# Mutating a minibinder against tRNA 2-thiouridine synthesizing protein B

The target is tRNA 2-thiouridine synthesizing protein B from Paraferrimonas haliotis.

Target sequence: MILHRINTAHTESNGLDVCLTYLNDNDTLVLAQNAVVCACMPSLKQRLSGLSVKIMSDDLTARGLQHKLTIDAELIDDSQFVELCASHNKVITW

Starting binder: GRRPKKATTFITPRPDGSSDASIGLFDADSRFVRMLPVMSANRPFTPEDLAEIERYERAVRALIQ

Every structure and every effect on binding described here is a computer prediction, not a measurement.

## Step 1: S40A and E48L

The binder's S40, in its third strand, pairs backbones with target T93. Its helical E48 rests against target Q33 and forms a salt bridge with target R63, though it lies near the like-charged target D59. After S40A and E48L, how well does this binder bind?

Probably less well than the starting design, which remains the running best. A40 keeps the backbone pairing and L48 still meets Q33, but the R63 bridge goes, as does the one from binder D49 to target R5. These losses may matter, though neither mutation can be blamed alone.

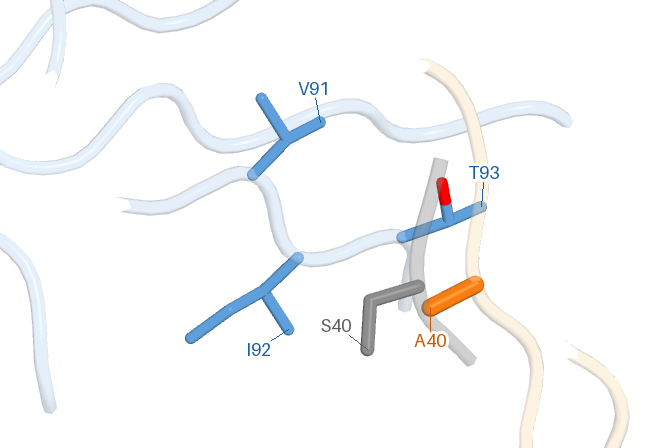
S40A near target V91, I92 and T93, with the old side chain gray, the new one orange and target residues blue. Dashes in these pictures mark polar contacts in a single prediction; some don't hold up in repeat predictions, and the text doesn't count them.

## Step 2: E48G

Binder E48 contacts target Q33 and R63. True or false: the E48G variant would outperform the running best in binding the target.

False, it is predicted to underperform. G48 offers only a backbone hydrogen bond to Q33. Glycine has no side chain to bury and tends to destabilize helices, either of which could explain the loss.

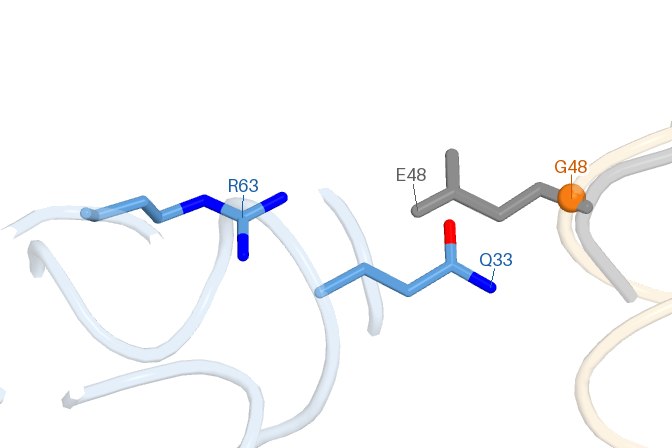
E48G with target Q33 and R63.

## Step 3: D49E

On the binder's helix, D49 forms a salt bridge with target R5 and hydrogen bonds with target N7 and Q33. Does the D49E variant gain or lose affinity?

It loses a great deal of predicted affinity, and the model cannot place it reliably. The charge is unchanged, so the extra methylene probably carries the carboxylate beyond a snug polar site.

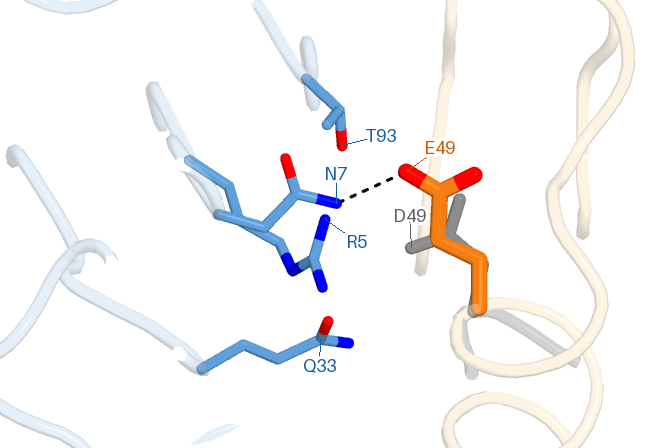
D49E with target R5, N7, Q33 and T93.

## Step 4: E52Q

One helical turn along, binder E52 pairs its charge with target R5 and hydrogen-bonds to target Q33. Does E52Q improve recognition of the target?

No, predicted recognition worsens. Q52 holds no lasting contact, and binder M39, R43 and E48 each lose an interaction. Since glutamine is nearly the same shape as glutamate, the negative charge facing R5 seems to be what is missed.

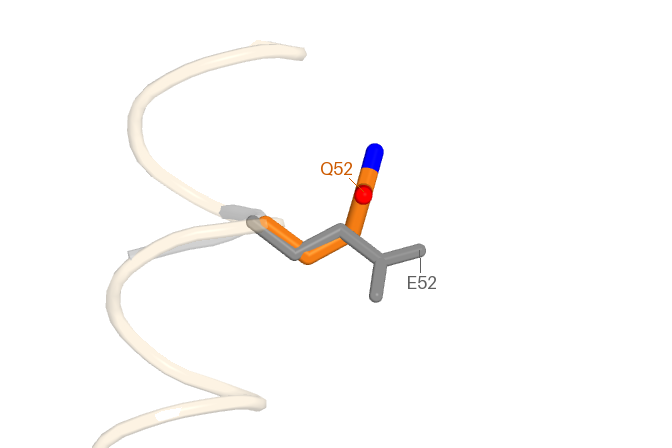
E52Q, with the old binder overlaid on the new pose and no target residue near enough to draw.

## Step 5: L36A and E52T

The binder's strand residue L36 lies against target C85 and A86, while its E52 engages target R5 and Q33. What is the expected effect of L36A with E52T?

They are expected to diminish binding, and no trustworthy pose emerges. The pair shrinks a hydrophobic contact and removes a charge, and either could be responsible.

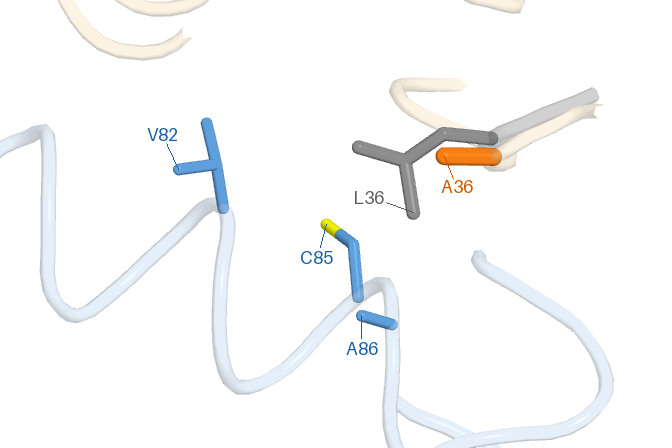
L36A, overlaid on the earlier design's pose, with target V82, C85 and A86.

## Step 6: V38L and E48Y

In the binder's third strand, V38 leans on target C85; binder E48 contacts target Q33 and R63. After V38L and E48Y, how well does this binder bind?

Probably about as well as before, so the running best stays. L38 only grazes target F81, C85 and V91, and Y48 brushes target N7 and Q33. Binder P37 gains contact with V91 while other contacts lapse. Both mutations may be tolerated, or their effects may cancel.

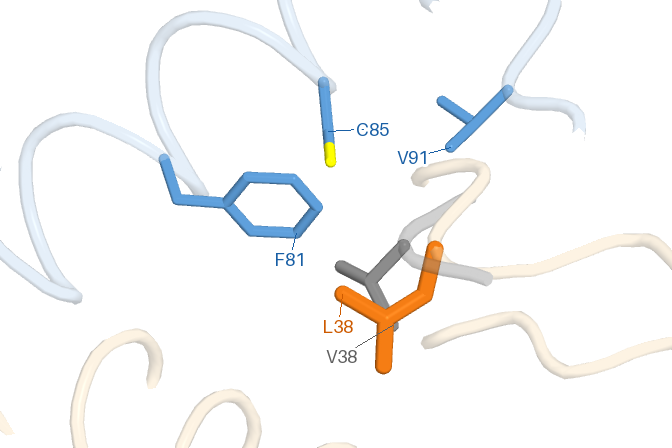
V38L with target F81, C85 and V91.

## Step 7: E48N

Binder E48 sits against target Q33 and reaches target R63. True or false: the E48N variant would outperform the running best.

False, the prediction is that it underperforms. N48 hardly meets Q33, and binder M39 and D49 lose contacts with target R5. A short polar side chain probably covers Q33 too poorly to make up for the glutamate.

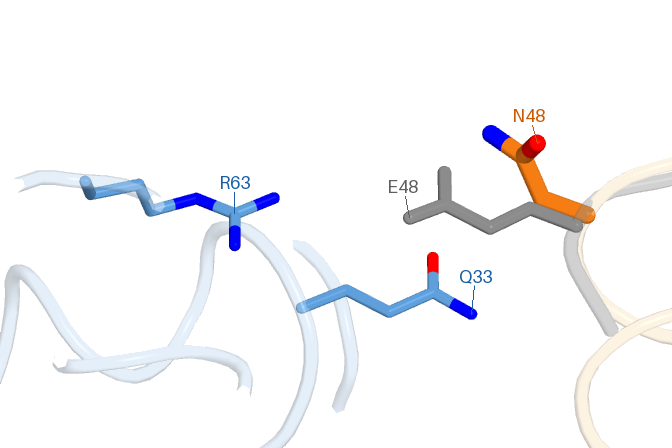
E48N with target Q33 and R63.

## Step 8: V38F

Binder V38 rests on C85, in a target helix. Does the V38F variant gain or lose affinity?

Its predicted affinity falls sharply, and its position on the target is uncertain. Leucine was accommodated here alongside E48Y, so a rigid aromatic ring probably exceeds the available room.

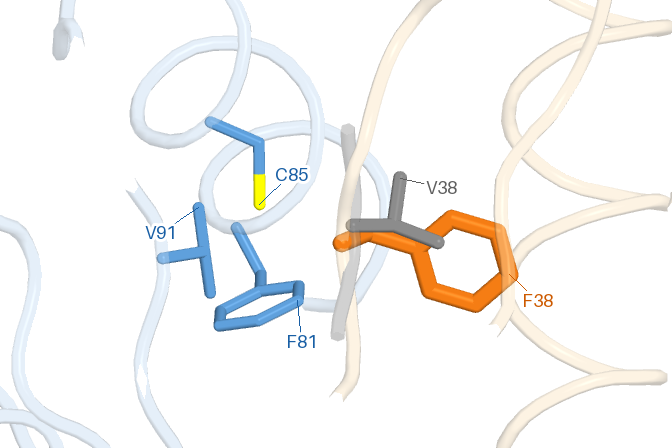
V38F with target F81, C85 and V91.

## Step 9: D49Y

Binder D49 links target R5, N7 and Q33. Does D49Y improve recognition?

No, recognition is predicted to worsen, and there is no dependable pose to inspect. Together with D49E, this suggests that the site suits a short side chain able to accept hydrogen bonds.

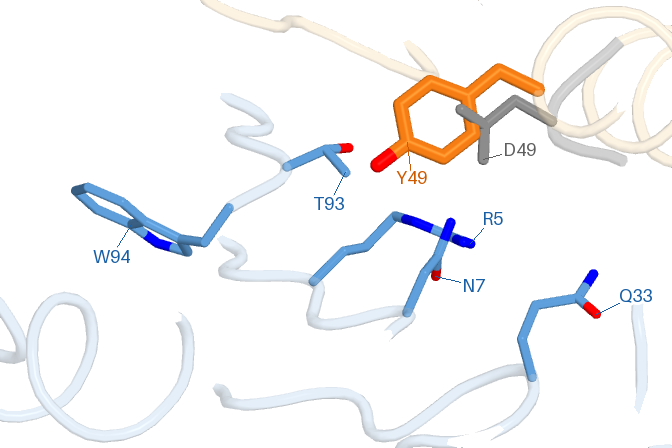
D49Y with target R5, N7, Q33, T93 and W94.

## Step 10: E52D

Binder E52 has a salt bridge to target R5 and a hydrogen bond to target Q33. What is the expected effect of E52D?

It is expected to enhance binding, and this variant becomes the running best. D52 keeps both interactions, despite lying near target D59. Binder Y56 gains a hydrogen bond to R5, while binder M39 and D49 lose contacts with it. The shorter acid may hold R5 where the tyrosine can reach it.

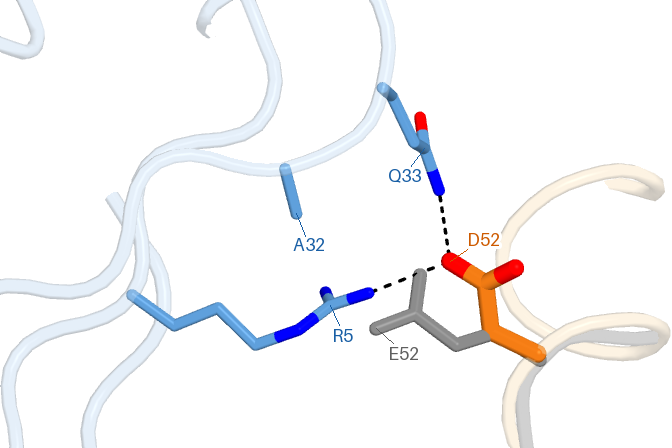
E52D with target R5, A32 and Q33.

## Step 11: E48I

In the running best, now carrying D52, binder E48 still contacts target Q33 and R63 and lies near target D59. After E48I, how well does this binder bind?

Probably better than before, and I48 is carried forward. It gives up the R63 bridge but stays against Q33. Binder S40 adds backbone pairing with target V91, and binder R55 gains a salt bridge to target D59.

Isoleucine may help by covering Q33, as glycine and asparagine could not, without bringing a negative charge near D59. Leucine did not help in step 1, but it came with S40A and before E52D, so hydrophobicity alone is not established as the cause.

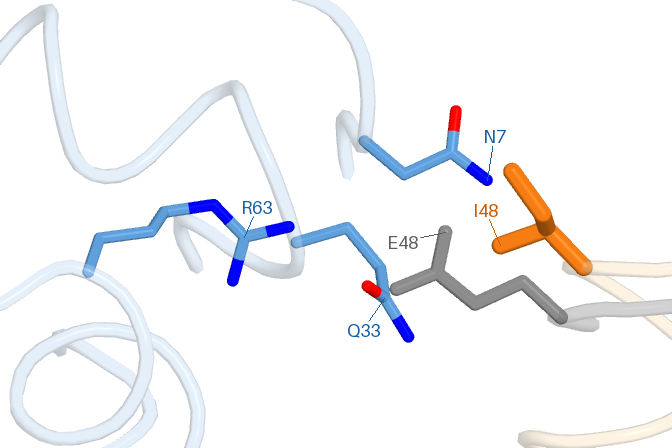
E48I with target N7, Q33 and R63.

## Step 12: R55E and Y56H

On the binder's helix, R55 forms salt bridges with target D59 and D78. Its neighbor Y56 hydrogen-bonds to target R5 and lies against target F81 and V82. True or false: the R55E, Y56H variant would outperform the running best.

False, it is predicted to underperform. The binder docks differently, and neither new residue keeps a consistent contact. An acid facing two aspartates and a smaller, more polar ring are both plausible causes.

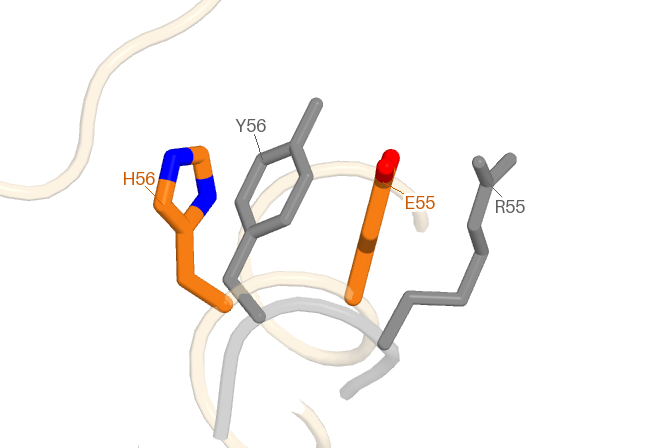
R55E and Y56H, with the old binder overlaid on the new pose and no target residue near enough to draw.

## Step 13: Y56A

Binder Y56 spans target R5, F81 and V82. Does the Y56A variant gain or lose affinity?

It suffers a large loss of predicted affinity. The pose changes, leaving A56 without a stable partner. Tyrosine probably anchors the helix, with its ring on the hydrophobic patch and its hydroxyl at R5, and alanine can supply neither.

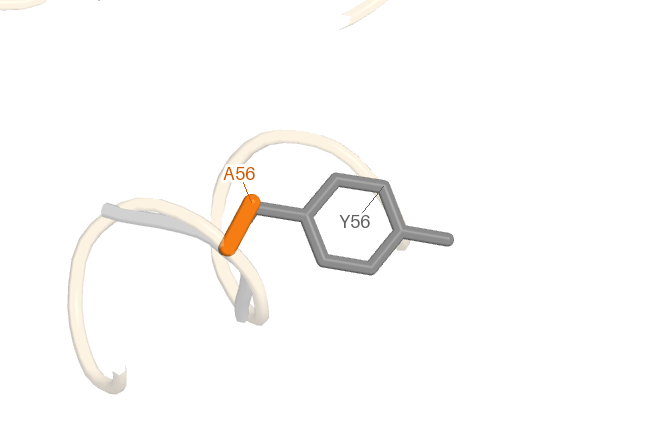
Y56A, with the old binder overlaid on the new pose and no target residue near enough to draw.

## Step 14: M39Q

The binder's strand residue M39 now only skims target R5, V91 and T93. Does M39Q improve recognition?

No, modelled recognition worsens. The binder shifts to another pose, where Q39 has no persistent contact. Methionine's light contacts do not readily explain this, though a long polar side chain may be unwelcome beside the paired strands.

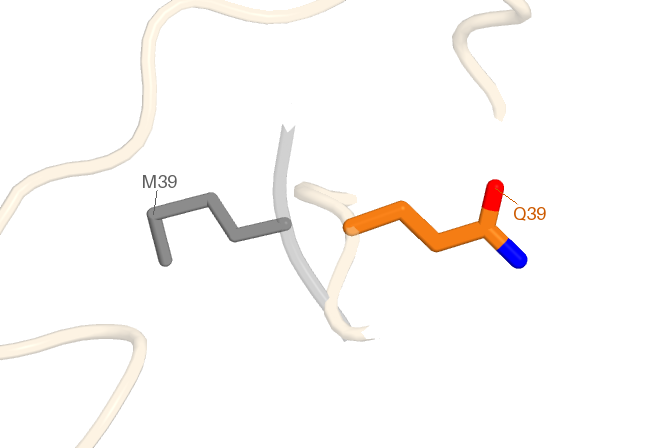
M39Q, with the old binder overlaid on the new pose and no target residue near enough to draw.

## Step 15: D52A

Binder D52 nestles against target R5 and Q33, with a salt bridge to the first and a hydrogen bond to the second. What is the expected effect of D52A?

It is expected to diminish binding greatly. The binder settles differently and A52 finds no regular partner. As with E52Q, the likely cause is the missing charge opposite R5.

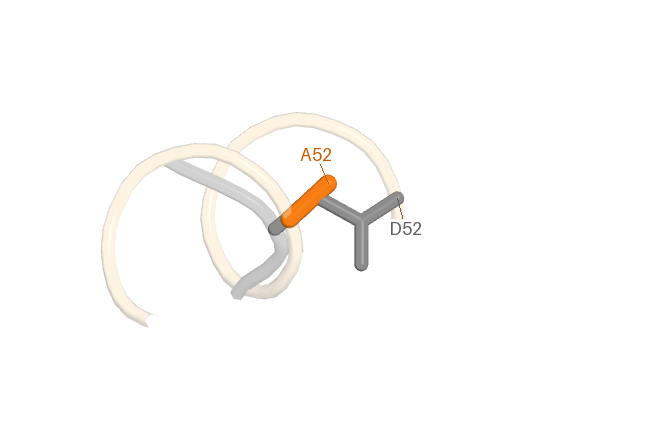
D52A, with the old binder overlaid on the new pose and no target residue near enough to draw.

## Step 16: D52E

Binder D52 holds target R5 and Q33. After D52E restores the original glutamate, with I48 now present, how well does this binder bind?

Probably far less well than the running best. E52 keeps the salt bridge and hydrogen bond, and binder R34 and P37 gain contacts. However, three binder-to-target links vanish: S40 to V91, R55 to D59 and Y56 to R5. The acid's length appears to set how the surrounding interface fits.

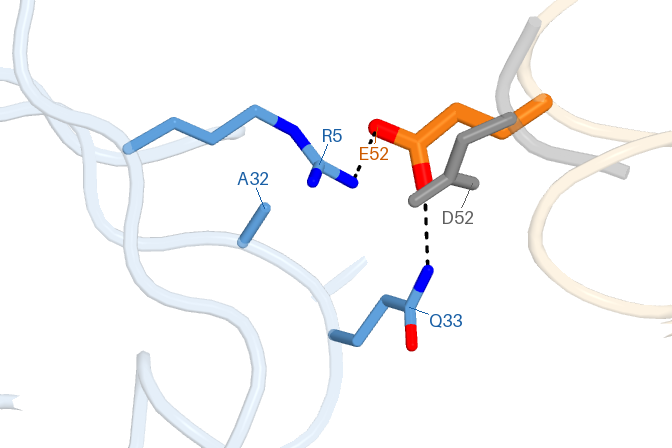
D52E with target R5, A32 and Q33.

## Step 17: A41V and R55K

The binder's strand residue A41 lightly touches target T93, and its R55 bridges target D59 and D78. True or false: the A41V, R55K variant would outperform the running best.

False, it is predicted to fall far short. V41 presses on T93, and K55 keeps D78 while trading D59 for target D58. Binder S40 loses its backbone pairing with target V91. Valine may crowd the strands, or lysine may replace arginine's broad charged group poorly; this step cannot separate the two.

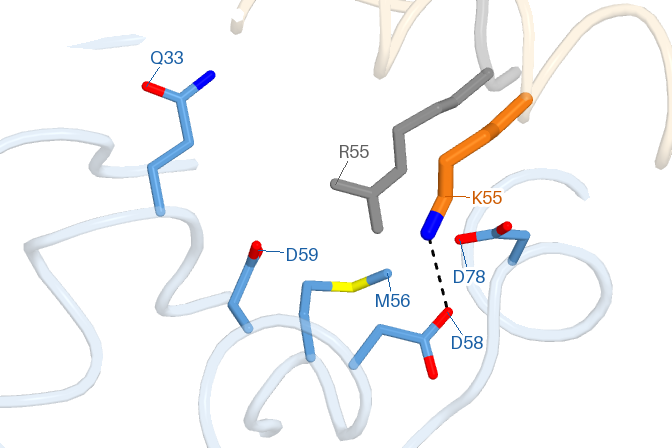
R55K with target Q33, M56, D58, D59 and D78.

## Step 18: G1S and M39A

G1, at the binder's N-terminus, has no sustained target contact, and binder M39 skims target R5, V91 and T93. Does the G1S, M39A variant gain or lose affinity?

It gains predicted affinity and becomes the running best. S1 stays clear of the target, and A39 just brushes V91 and T93. Three binder-to-target hydrogen bonds appear: S40 to the V91 backbone, R43 to the W94 backbone and D52 to N7. Unlike glutamine, a small residue at 39 may let the strands settle together, although the contribution of G1S is not isolated.

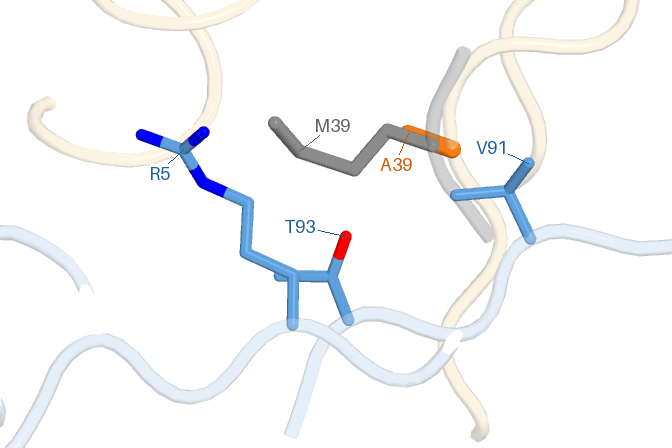
M39A with target R5, V91 and T93.

## What the target wants

The best design overall carries G1S, M39A, E48I and E52D. It is predicted to bind far better than the starting design, with a confidently modelled interface.

Final binder: SRRPKKATTFITPRPDGSSDASIGLFDADSRFVRMLPVASANRPFTPIDLADIERYERAVRALIQ

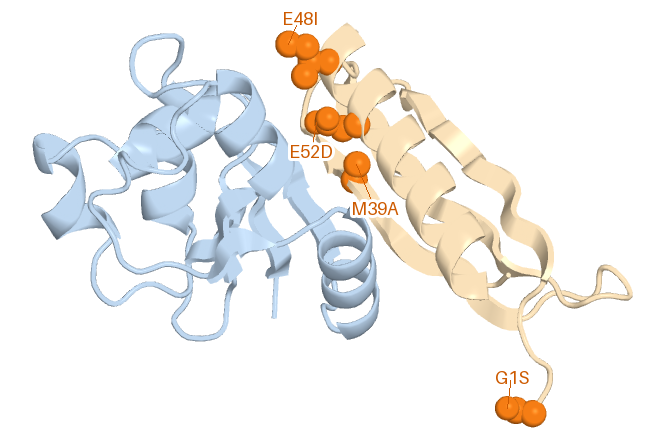
The whole final complex, with the target pale blue, the binder pale orange and side chains that differ from the start as orange spheres.

The predictions favor a binder helix with short acids facing the target's polar cluster: D52 for R5, N7 and Q33, and D49 for N7. Beside them, isoleucine at 48 covers target Q33, and arginine at 55 meets target D59 and D78. Tyrosine at 56 joins target R5 to the hydrophobic F81 and V82. Binder A59, V60 and L63 continue along that target helix, though they were never varied.

Along the binder's strand, the predictions favor backbone pairing from position 40 to target V91 and T93, modest aliphatic residues at 36 and 38 against target C85, and probably a small residue at 39.

They disfavor lengthening either aspartate, removing the charge at 52, shrinking Y56, and placing phenylalanine at 38, glutamine at 39, or glycine or asparagine at 48. Replacing R55 also looks risky, though that evidence comes only from paired mutations.